Biochemist: The target is FtsE, an ATP-binding protein of bacterial cell division: MIHLKNVSKTYKNGVHALRNIDLQIEDGEFVYVIGPTGSGKSTLIKLLDGEEVPNEGQVIVNDINVGKLRHSRVPVYRRNIGVVFQDFRLLPKMTVFENIAFALEILAMGKIEIRRRVREVLDLVDLRDKAKAFPSELSGGQQQRATIGRAIANHPKVLIADEPTGNLDPEKSKEIVELLEKINEVENTTIVMVTHDSDLVNTYKKRTIALEEGCIVSDLMEGGYLKHD

The starting binder is a nanobody, numbered sequentially along its chain: QLQLVESGGGLVQAGGSLRLSCTASGRPILAGWFRQGPGKEREFVALIIWAGGITYYADSVKGRFTISRDNAKNTLYLQMNSLKSEDTAVYYCAAHADPAALGGEFEYWGKGTRVTVSS

Computed backbone of the complex, before any changes:
């Protein structure tokens, strides 16, 4: 469960990035976070992944007060969540198999268990025939599938996706959202997806949280993206 | 947060050997060595996945260099054998401690240790 209790964030330059945010996302939900540039979407992601600390209120993820984590503990917290970014962050000297296995090897899992889980993940992300390929041999869509595979390898309860389709054409973008839906259903993973893509939001309807000027302006169970510029 | 301190650089004759060390202030998840020769861009040398000890090497150093680590001391090593004048460079230790930072530039870098191979 994700719970923001009266959260505000103001940067030292005076920018009021978030203002009195109250938000609760239940286990197993798939929600969109939308809004124009400068609305606070990036700050919300950074609060959830522990990169930023709120000035007021509490950010609670799976019973952890993330805003109270010591800086040295933030990487340990991040081992228990999945994070996917717009730019593909694969290890270029490792194969697809090795990139996904890395998420389990840093936990010192046994070799047999790692191989079994990586094969499950490769099936889930539809990369079975690319296990021995390096990132440079993949399309952008395939690289993002591999990145998502690494992010879910250790069975995180929460997956944060920050513009996961931003570098993809419309067809590949739809495939990524469908993959995230499959992960949400099969793994019961809570997914928070930040996006600007109105066609995706309107095509694949989910609970939609709209931000504007650091405030939640709507929270609709089957929301749509209104094209305001 | 993770501090890296290299040591072991120096002057060595071609065909000789040298061992570099890098002491980390905490346990990394991925660590490696990079080098920058005179007038050249920084280049990859070797990587190790800390937990399992799996290693990767640049083609130019395969069979000559060995990366290893000591879990108890949080220390990374690079054993350099059959040194060539082309191996002359400043050698940098680099590490990740955060899985979210993978795929990008390394989070933490040492200040470097100079290796000079005389012919």
């Amino acid at each position: 469960m994700i719970h923001l209790k009266n959260v505000s964030k103001t940067y030292k330059n005076g920018v009021h990035a978030l203002r009195n945010i109250d938000l609760q996302i239940e286990d197993g939900e798939f929600v969109y976070v939308i809004g124009p540039t400068g609305s606070g979407k990036s700050t919300l992601i950074k609060l959830l992944d522990g990169e930023e600390v709120p000035n007021e209120g509490q950010v609670i993820v799976n019973d952890i007060n993330v805003g109270k984590l010591r800086h040295s503990r933030v990487p340990v917290y991040r081992r228990n969540i999945g994070v996917v970014f717009q730019d593909f962050r694969l290890l270029p000297k490792m194969t697809v198999f090795e990139n996904i296995a890395f998420a389990l090897e840093i936990l010192a899992m046994g070799k047999i268990e790692i191989r079994r889980r990586v094969r499950e993940v490769l099936d889930l992300v539809d990369l079975r025939d690319k296990a021995k390929a390096f990132p440079s041999e993949l399309s952008g869509g395939q690289q993002q599938r591999a990145t998502i595979g690494r992010a879910i390898a250790n069975h995180p309860k929460v997956l944060i996706a920050d513009e996961p389709t931003g570098n993809l054409d419309p067809e590949k973008s739809k495939e990524i959202v469908e993959l995230l839906e499959k992960i949400n259903e099969v793994e019961n993973t809570t997914i928070v997806m930040v996006t600007h893509d109105s066609d995706l939001v309107n095509t694949y309807k989910k609970r939609t949280i709209a931000l504007e000027e650091g405030c939640i302006v709507s929270d609709l169970m089957e929301g749509g993206y209104l094209k305001h510029d | 947060q993770l501090q890296l301190v290299e040591s072991g650089g120096g002057l060595v004759q071609a065909g000789g050997s040298l061992r570099l060390s890098c002491t980390a202030s905490g346990r990394p998840i991925l660590a490696g060595w990079f080098r920058q020769g005179p007038g050249k861009e920084r280049e990859f040398v070797a990587l190790i996945i800390w937990a399992g000890g799996i290693t990767y090497y640049a083609d130019s150093v395969k069979g000559r260099f060995t990366i290893s680590r000591d879990n108890a001391k949080n220390t990374l090593y690079l054993q350099m054998n059959s040194l060539k004048s082309e191996d002359t460079a400043v050698y940098y230790c680099a590490a990740h401690a955060d899985p979210a930072a993978l795929g990008g530039e390394f989070e933490y870098w040492g200040k470097g240790t100079r290796v000079t191979v005389s012919s």

Where does it sit?

Structural biologist: Against target helices bearing Arg78, Phe102, Glu105 and Ile106, a strand bearing Val83 and Phe85, and a loop that includes Arg89 to Met94. All structures and outcomes here are computed, not measured.

Biochemist: If we introduce A100Y and L102D into CDR3, should we expect improvement?

Structural biologist: No, expect no meaningful change. Binder Ala100 only grazes the target, while Leu102 rests against the target's Leu91 and Phe102. This candidate cannot be placed reliably, so contacts don't explain the tie. The start remains our working design.

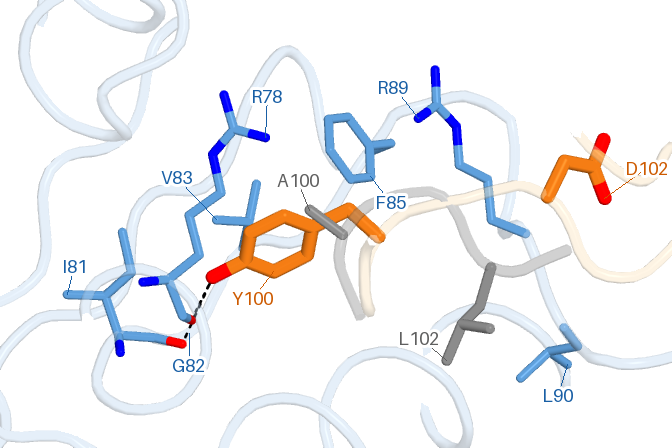
A100Y and L102D near target Arg78, Phe85 and Arg89, with old side chains gray, new ones orange and target residues blue. The close-ups each come from a single predicted structure, whose polar contacts are dashed; the description keeps to bonds found in a majority of the models.

Biochemist: Is D98T predicted to gain affinity?

Structural biologist: No, predicted affinity falls. Binder Asp98 lies against target Pro75 and forms a salt bridge with target Arg78. Threonine's placement is uncertain, but a neutral side chain cannot keep that charge pairing.

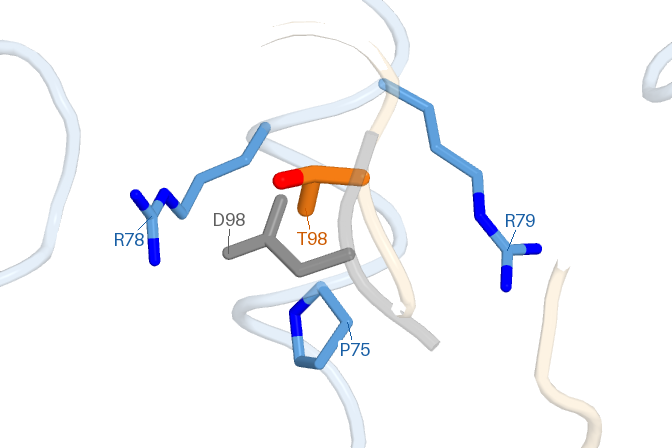
D98T with target Pro75, Arg78 and Arg79.

Biochemist: Rate L102P: helps, hurts or neutral?

Structural biologist: It helps in the prediction, and joins the working design. Proline gives up target Leu91, keeps target Phe102 and meets target Arg150, adding a hydrogen bond to it from the binder's backbone. Binder Ala101 also gains target Phe85. The ring may restrain the loop in a suitable shape.

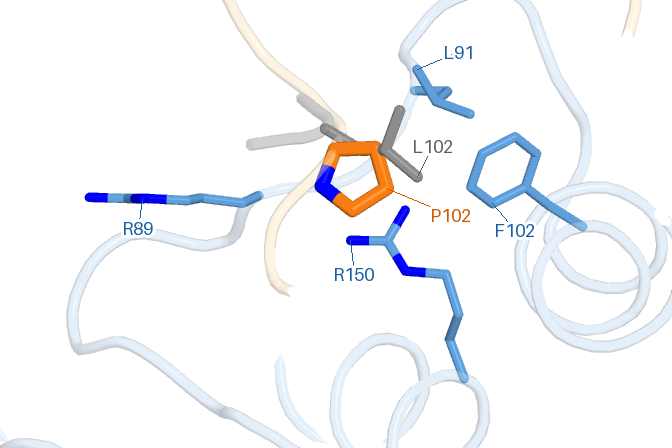
L102P with target Leu91, Phe102 and Arg150.

Biochemist: Should we expect I49F to improve the binder?

Structural biologist: No, expect a steep decline. Binder Ile49 nestles against target Phe102, Glu105 and Ile106. No dependable structure emerges with phenylalanine, whose ring is probably too bulky there.

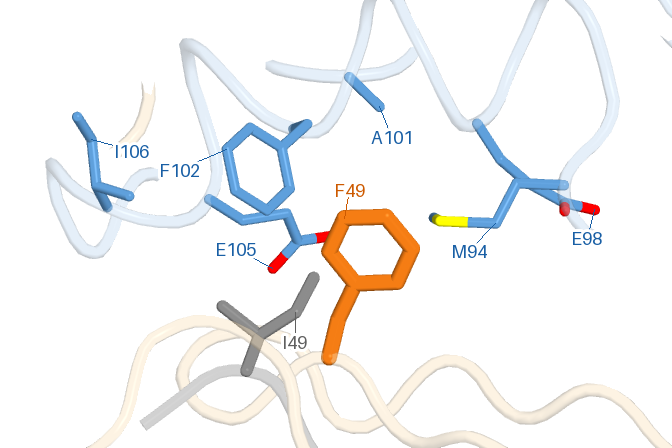
I49F with target Phe102, Glu105 and Ile106.

Biochemist: Does I29M, in CDR1, raise predicted affinity?

Structural biologist: No, it lowers predicted affinity. Binder Ile29 only brushes target Arg79, Phe102 and Ile106, and methionine's position is unclear, so the contacts offer little explanation.

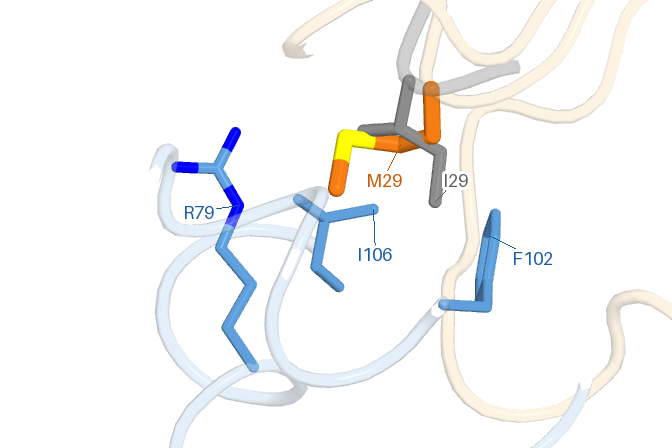
I29M with target Arg79, Phe102 and Ile106.

Biochemist: Does D98E help, hurt or do neither?

Structural biologist: It is predicted to hurt badly. Glutamate keeps the charge that pairs binder Asp98 with target Arg78, yet yields no trustworthy arrangement. Taken with threonine, this suggests that both charge and reach matter.

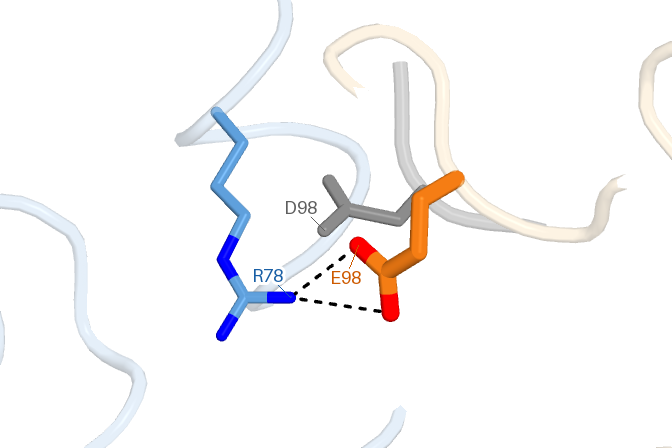
D98E with target Arg78.

Biochemist: With L30V and A101L together, should we expect a better binder?

Structural biologist: No, expect a decline. Binder Leu30 contacts target Leu91 and Phe102, and binder Ala101 contacts target Phe85 and Arg89. The new contacts are uncertain. Valine may fall short or leucine may crowd its neighbours, but this candidate cannot separate them.

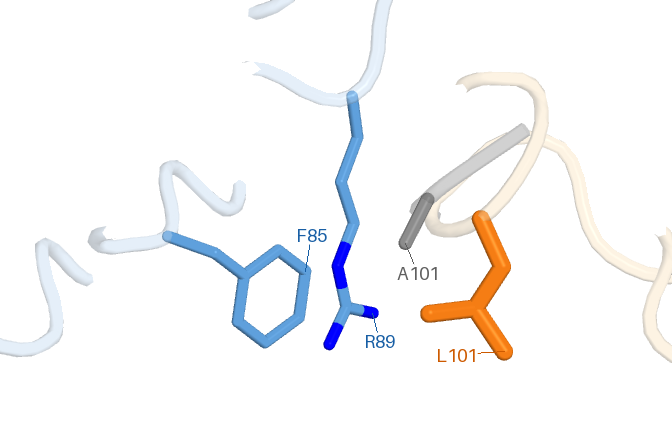
A101L with target Phe85 and Arg89.

Biochemist: Is A51F, in CDR2, a predicted affinity gain?

Structural biologist: No, computed affinity drops sharply. Binder Ala51 sets its methyl group against target Ile106. The candidate has no convincing fit, plausibly because there is no room for a ring.

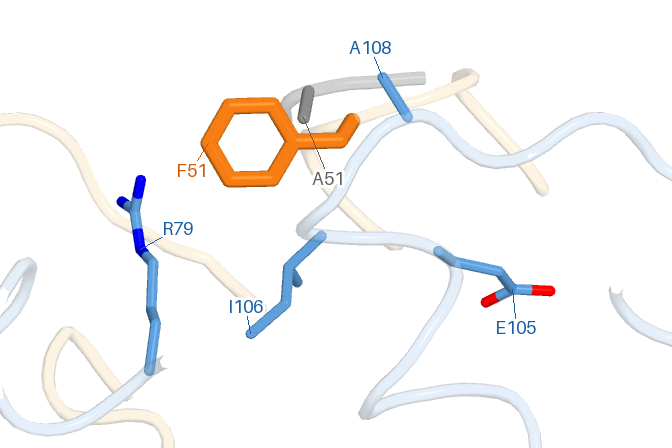
A51F with target Glu105, Ile106 and Ala108.

Biochemist: How would you rate I54N?

Structural biologist: Neutral in the prediction, so isoleucine stays. Asparagine replaces packing against target Glu105 with a hydrogen bond to it, while binder Pro102 loses its packing against target Arg150. Those changes may offset each other.

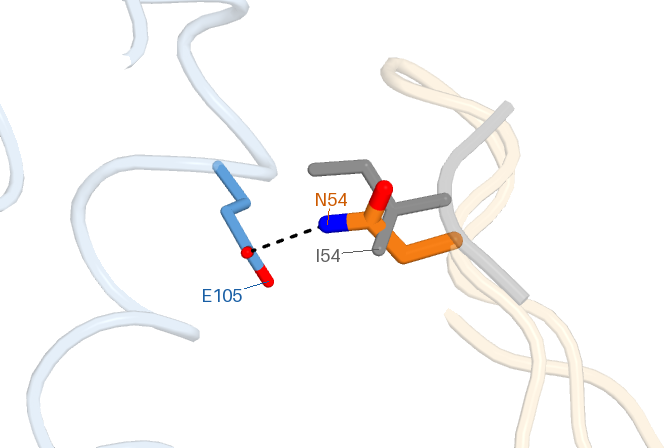
I54N with target Glu105.

Biochemist: If we introduce L30F, should the binder improve?

Structural biologist: No, expect a large decline. Binder Leu30 fits against target Leu91 and Phe102, whereas phenylalanine cannot be placed with confidence. Both are hydrophobic, so size or shape is the likely problem.

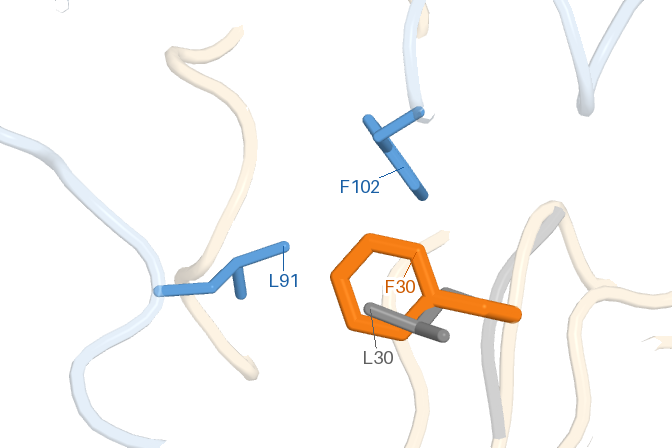
L30F laid onto the earlier design's pose, with target Leu91 and Phe102.

Biochemist: Do P99E and G103R together increase predicted affinity?

Structural biologist: No, modelled affinity is much lower. Binder Pro99 rests on target Pro75, Arg78 and Arg79, while binder Gly103 skims the target loop from Arg89 to Leu91. The new geometry is unresolved. Losing either proline's rigidity or glycine's freedom could distort CDR3, however attractive glutamate looks beside arginines.

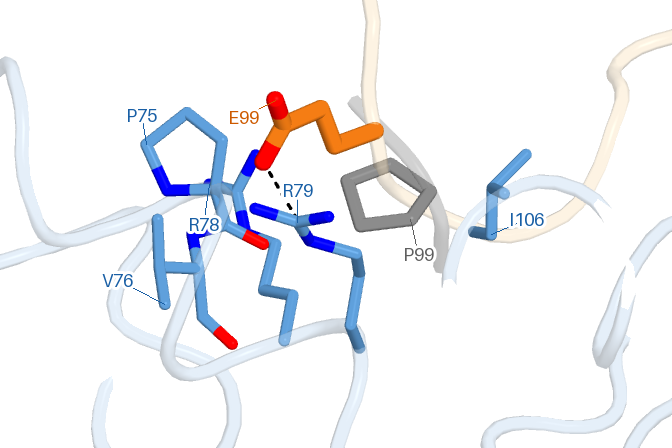
P99E with target Pro75, Arg78 and Arg79.

Biochemist: Rate I54T: helps, hurts or neutral?

Structural biologist: It is predicted to help, and we carry it forward. Threonine trades packing for a hydrogen bond to target Glu105, whose carboxylate suits a polar partner. Asparagine bonds there too without a gain, so threonine's compact, branched shape may also count.

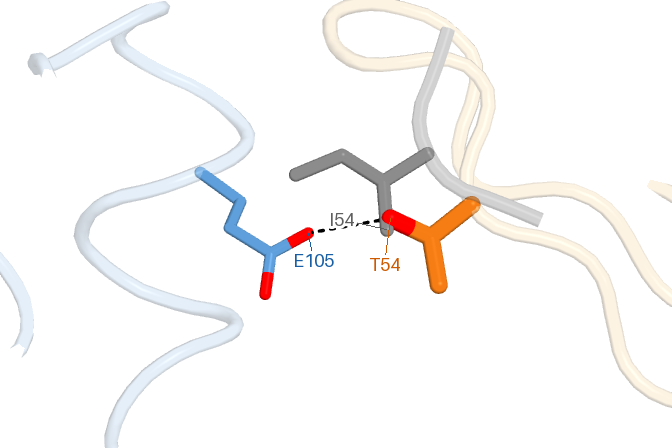
I54T with target Glu105.

Biochemist: Should we expect improvement from G52A with A100V?

Structural biologist: Yes, expect a large improvement, and both enter the working design. Binder Ala52 presses against target Glu105, which glycine hardly reaches. Binder Val100 extends alanine's contact with target Val83 to Arg78 and Phe85. A backbone hydrogen bond also appears between binder Gly104 and target Leu90. Modest additions seem to fill spare space, though neither mutation can take sole credit.

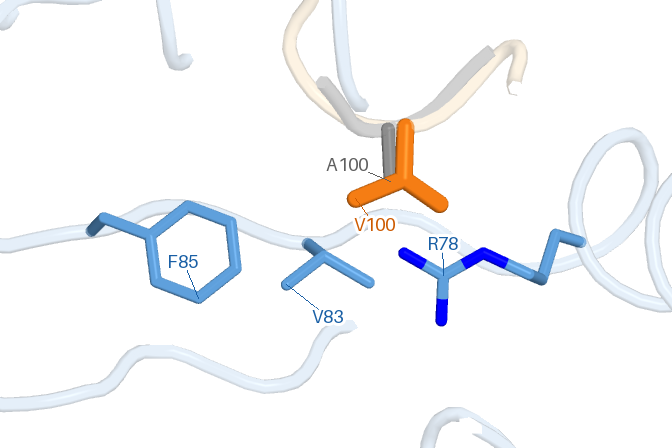
A100V with target Arg78, Val83 and Phe85.

Biochemist: Is L30F with A101L a predicted gain in affinity?

Structural biologist: No, predicted affinity falls steeply. Binder Phe30 keeps target Phe102 but loses Leu91 and Met94, and binder Leu101 leaves target Phe85 and Arg89 for Leu91. Binder Ile29 shifts from target Phe102 to Ile106, while binder Ile49 and Ala51 lose target Met94 and Ile106, respectively. The extra bulk appears to unseat the surrounding interface.

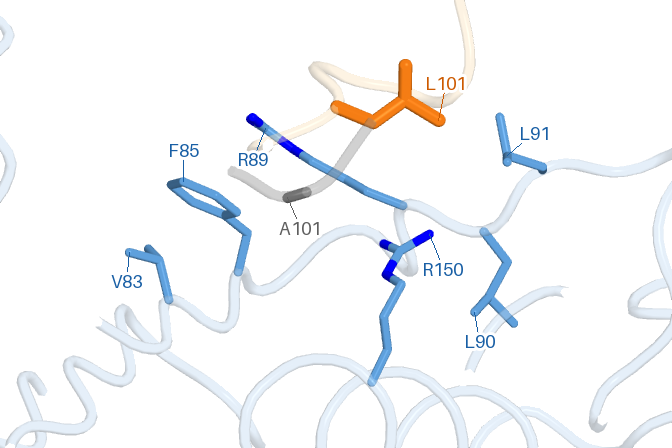
A101L with target Phe85, Arg89 and Leu91.

Biochemist: Is Y56W helpful, harmful or neutral?

Structural biologist: Neutral, as modelled, so tyrosine stays. Tryptophan keeps the contacts with target Met94 and Glu98 and adds a hydrogen bond to the latter. Binder Pro102 gains target Leu91, but binder Ile49 loses target Met94. An extra hydrogen bond need not bring a net benefit.

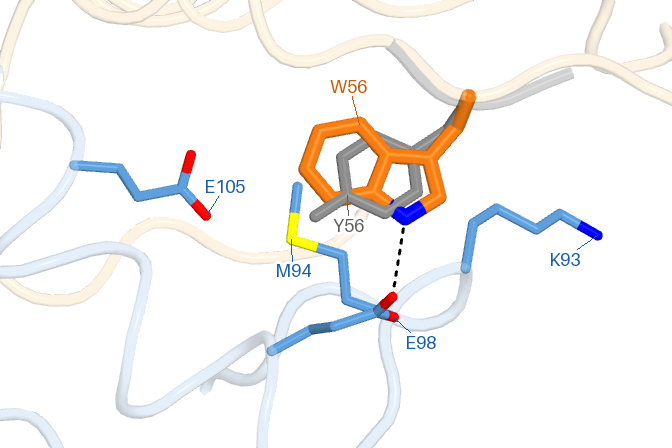
Y56W with target Met94 and Glu98.

Biochemist: If we introduce V100I and G103M, should we expect improvement?

Structural biologist: No, expect a severe decline. Binder Ile100 exchanges target Phe85 for Asp49. Where glycine makes only glancing contact, binder Met103 meets target Leu91 and Phe102 and forms a backbone hydrogen bond with target Arg89. However, binder Ala101 loses target Phe85 and Arg89, and binder Pro102 trades target Phe102 for Arg89. The new contacts seem to displace better ones, and either mutation could be responsible.

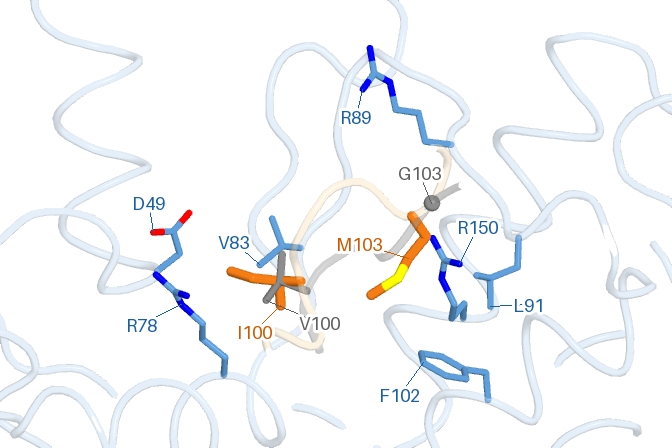
V100I and G103M with target Asp49, Arg89, Leu91 and Phe102.

Biochemist: Which candidate ranks highest overall?

Structural biologist: The one carrying G52A, I54T, A100V and L102P. It is predicted to be far better than the start, with a confidently modelled interface: QLQLVESGGGLVQAGGSLRLSCTASGRPILAGWFRQGPGKEREFVALIIWAAGTTYYADSVKGRFTISRDNAKNTLYLQMNSLKSEDTAVYYCAAHADPVAPGGEFEYWGKGTRVTVSS

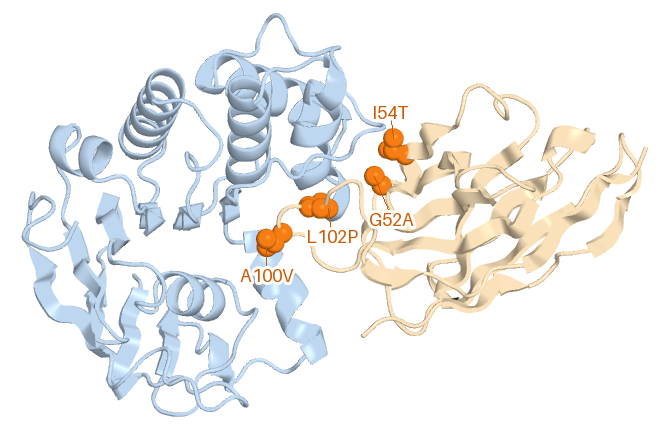
The whole final complex, with the target pale blue, the binder pale orange and side chains that differ from the start as orange spheres.

Biochemist: So what does FtsE want from a binder?

Structural biologist: The predictions favor aliphatic side chains, binder Ile29, Leu30 and Ile49 with small Ala51, over the target's hydrophobic patch of Leu91, Met94, Phe102 and Ile106. Beside target Glu105 they favor binder Ala52 and a compact hydrogen-bond donor, Thr54. Tyrosine or tryptophan serves at binder position 56.

In CDR3, they favor short, acidic Asp98 facing target Arg78, followed by compact Pro99, Val100, Ala101 and Pro102, with glycines kept at 103 and 104. They disfavor phenylalanine at binder positions 30, 49 and 51, methionine at 29, and threonine or glutamate at 98. Larger residues at 101 and 103 also look risky, although they appear only in paired mutations.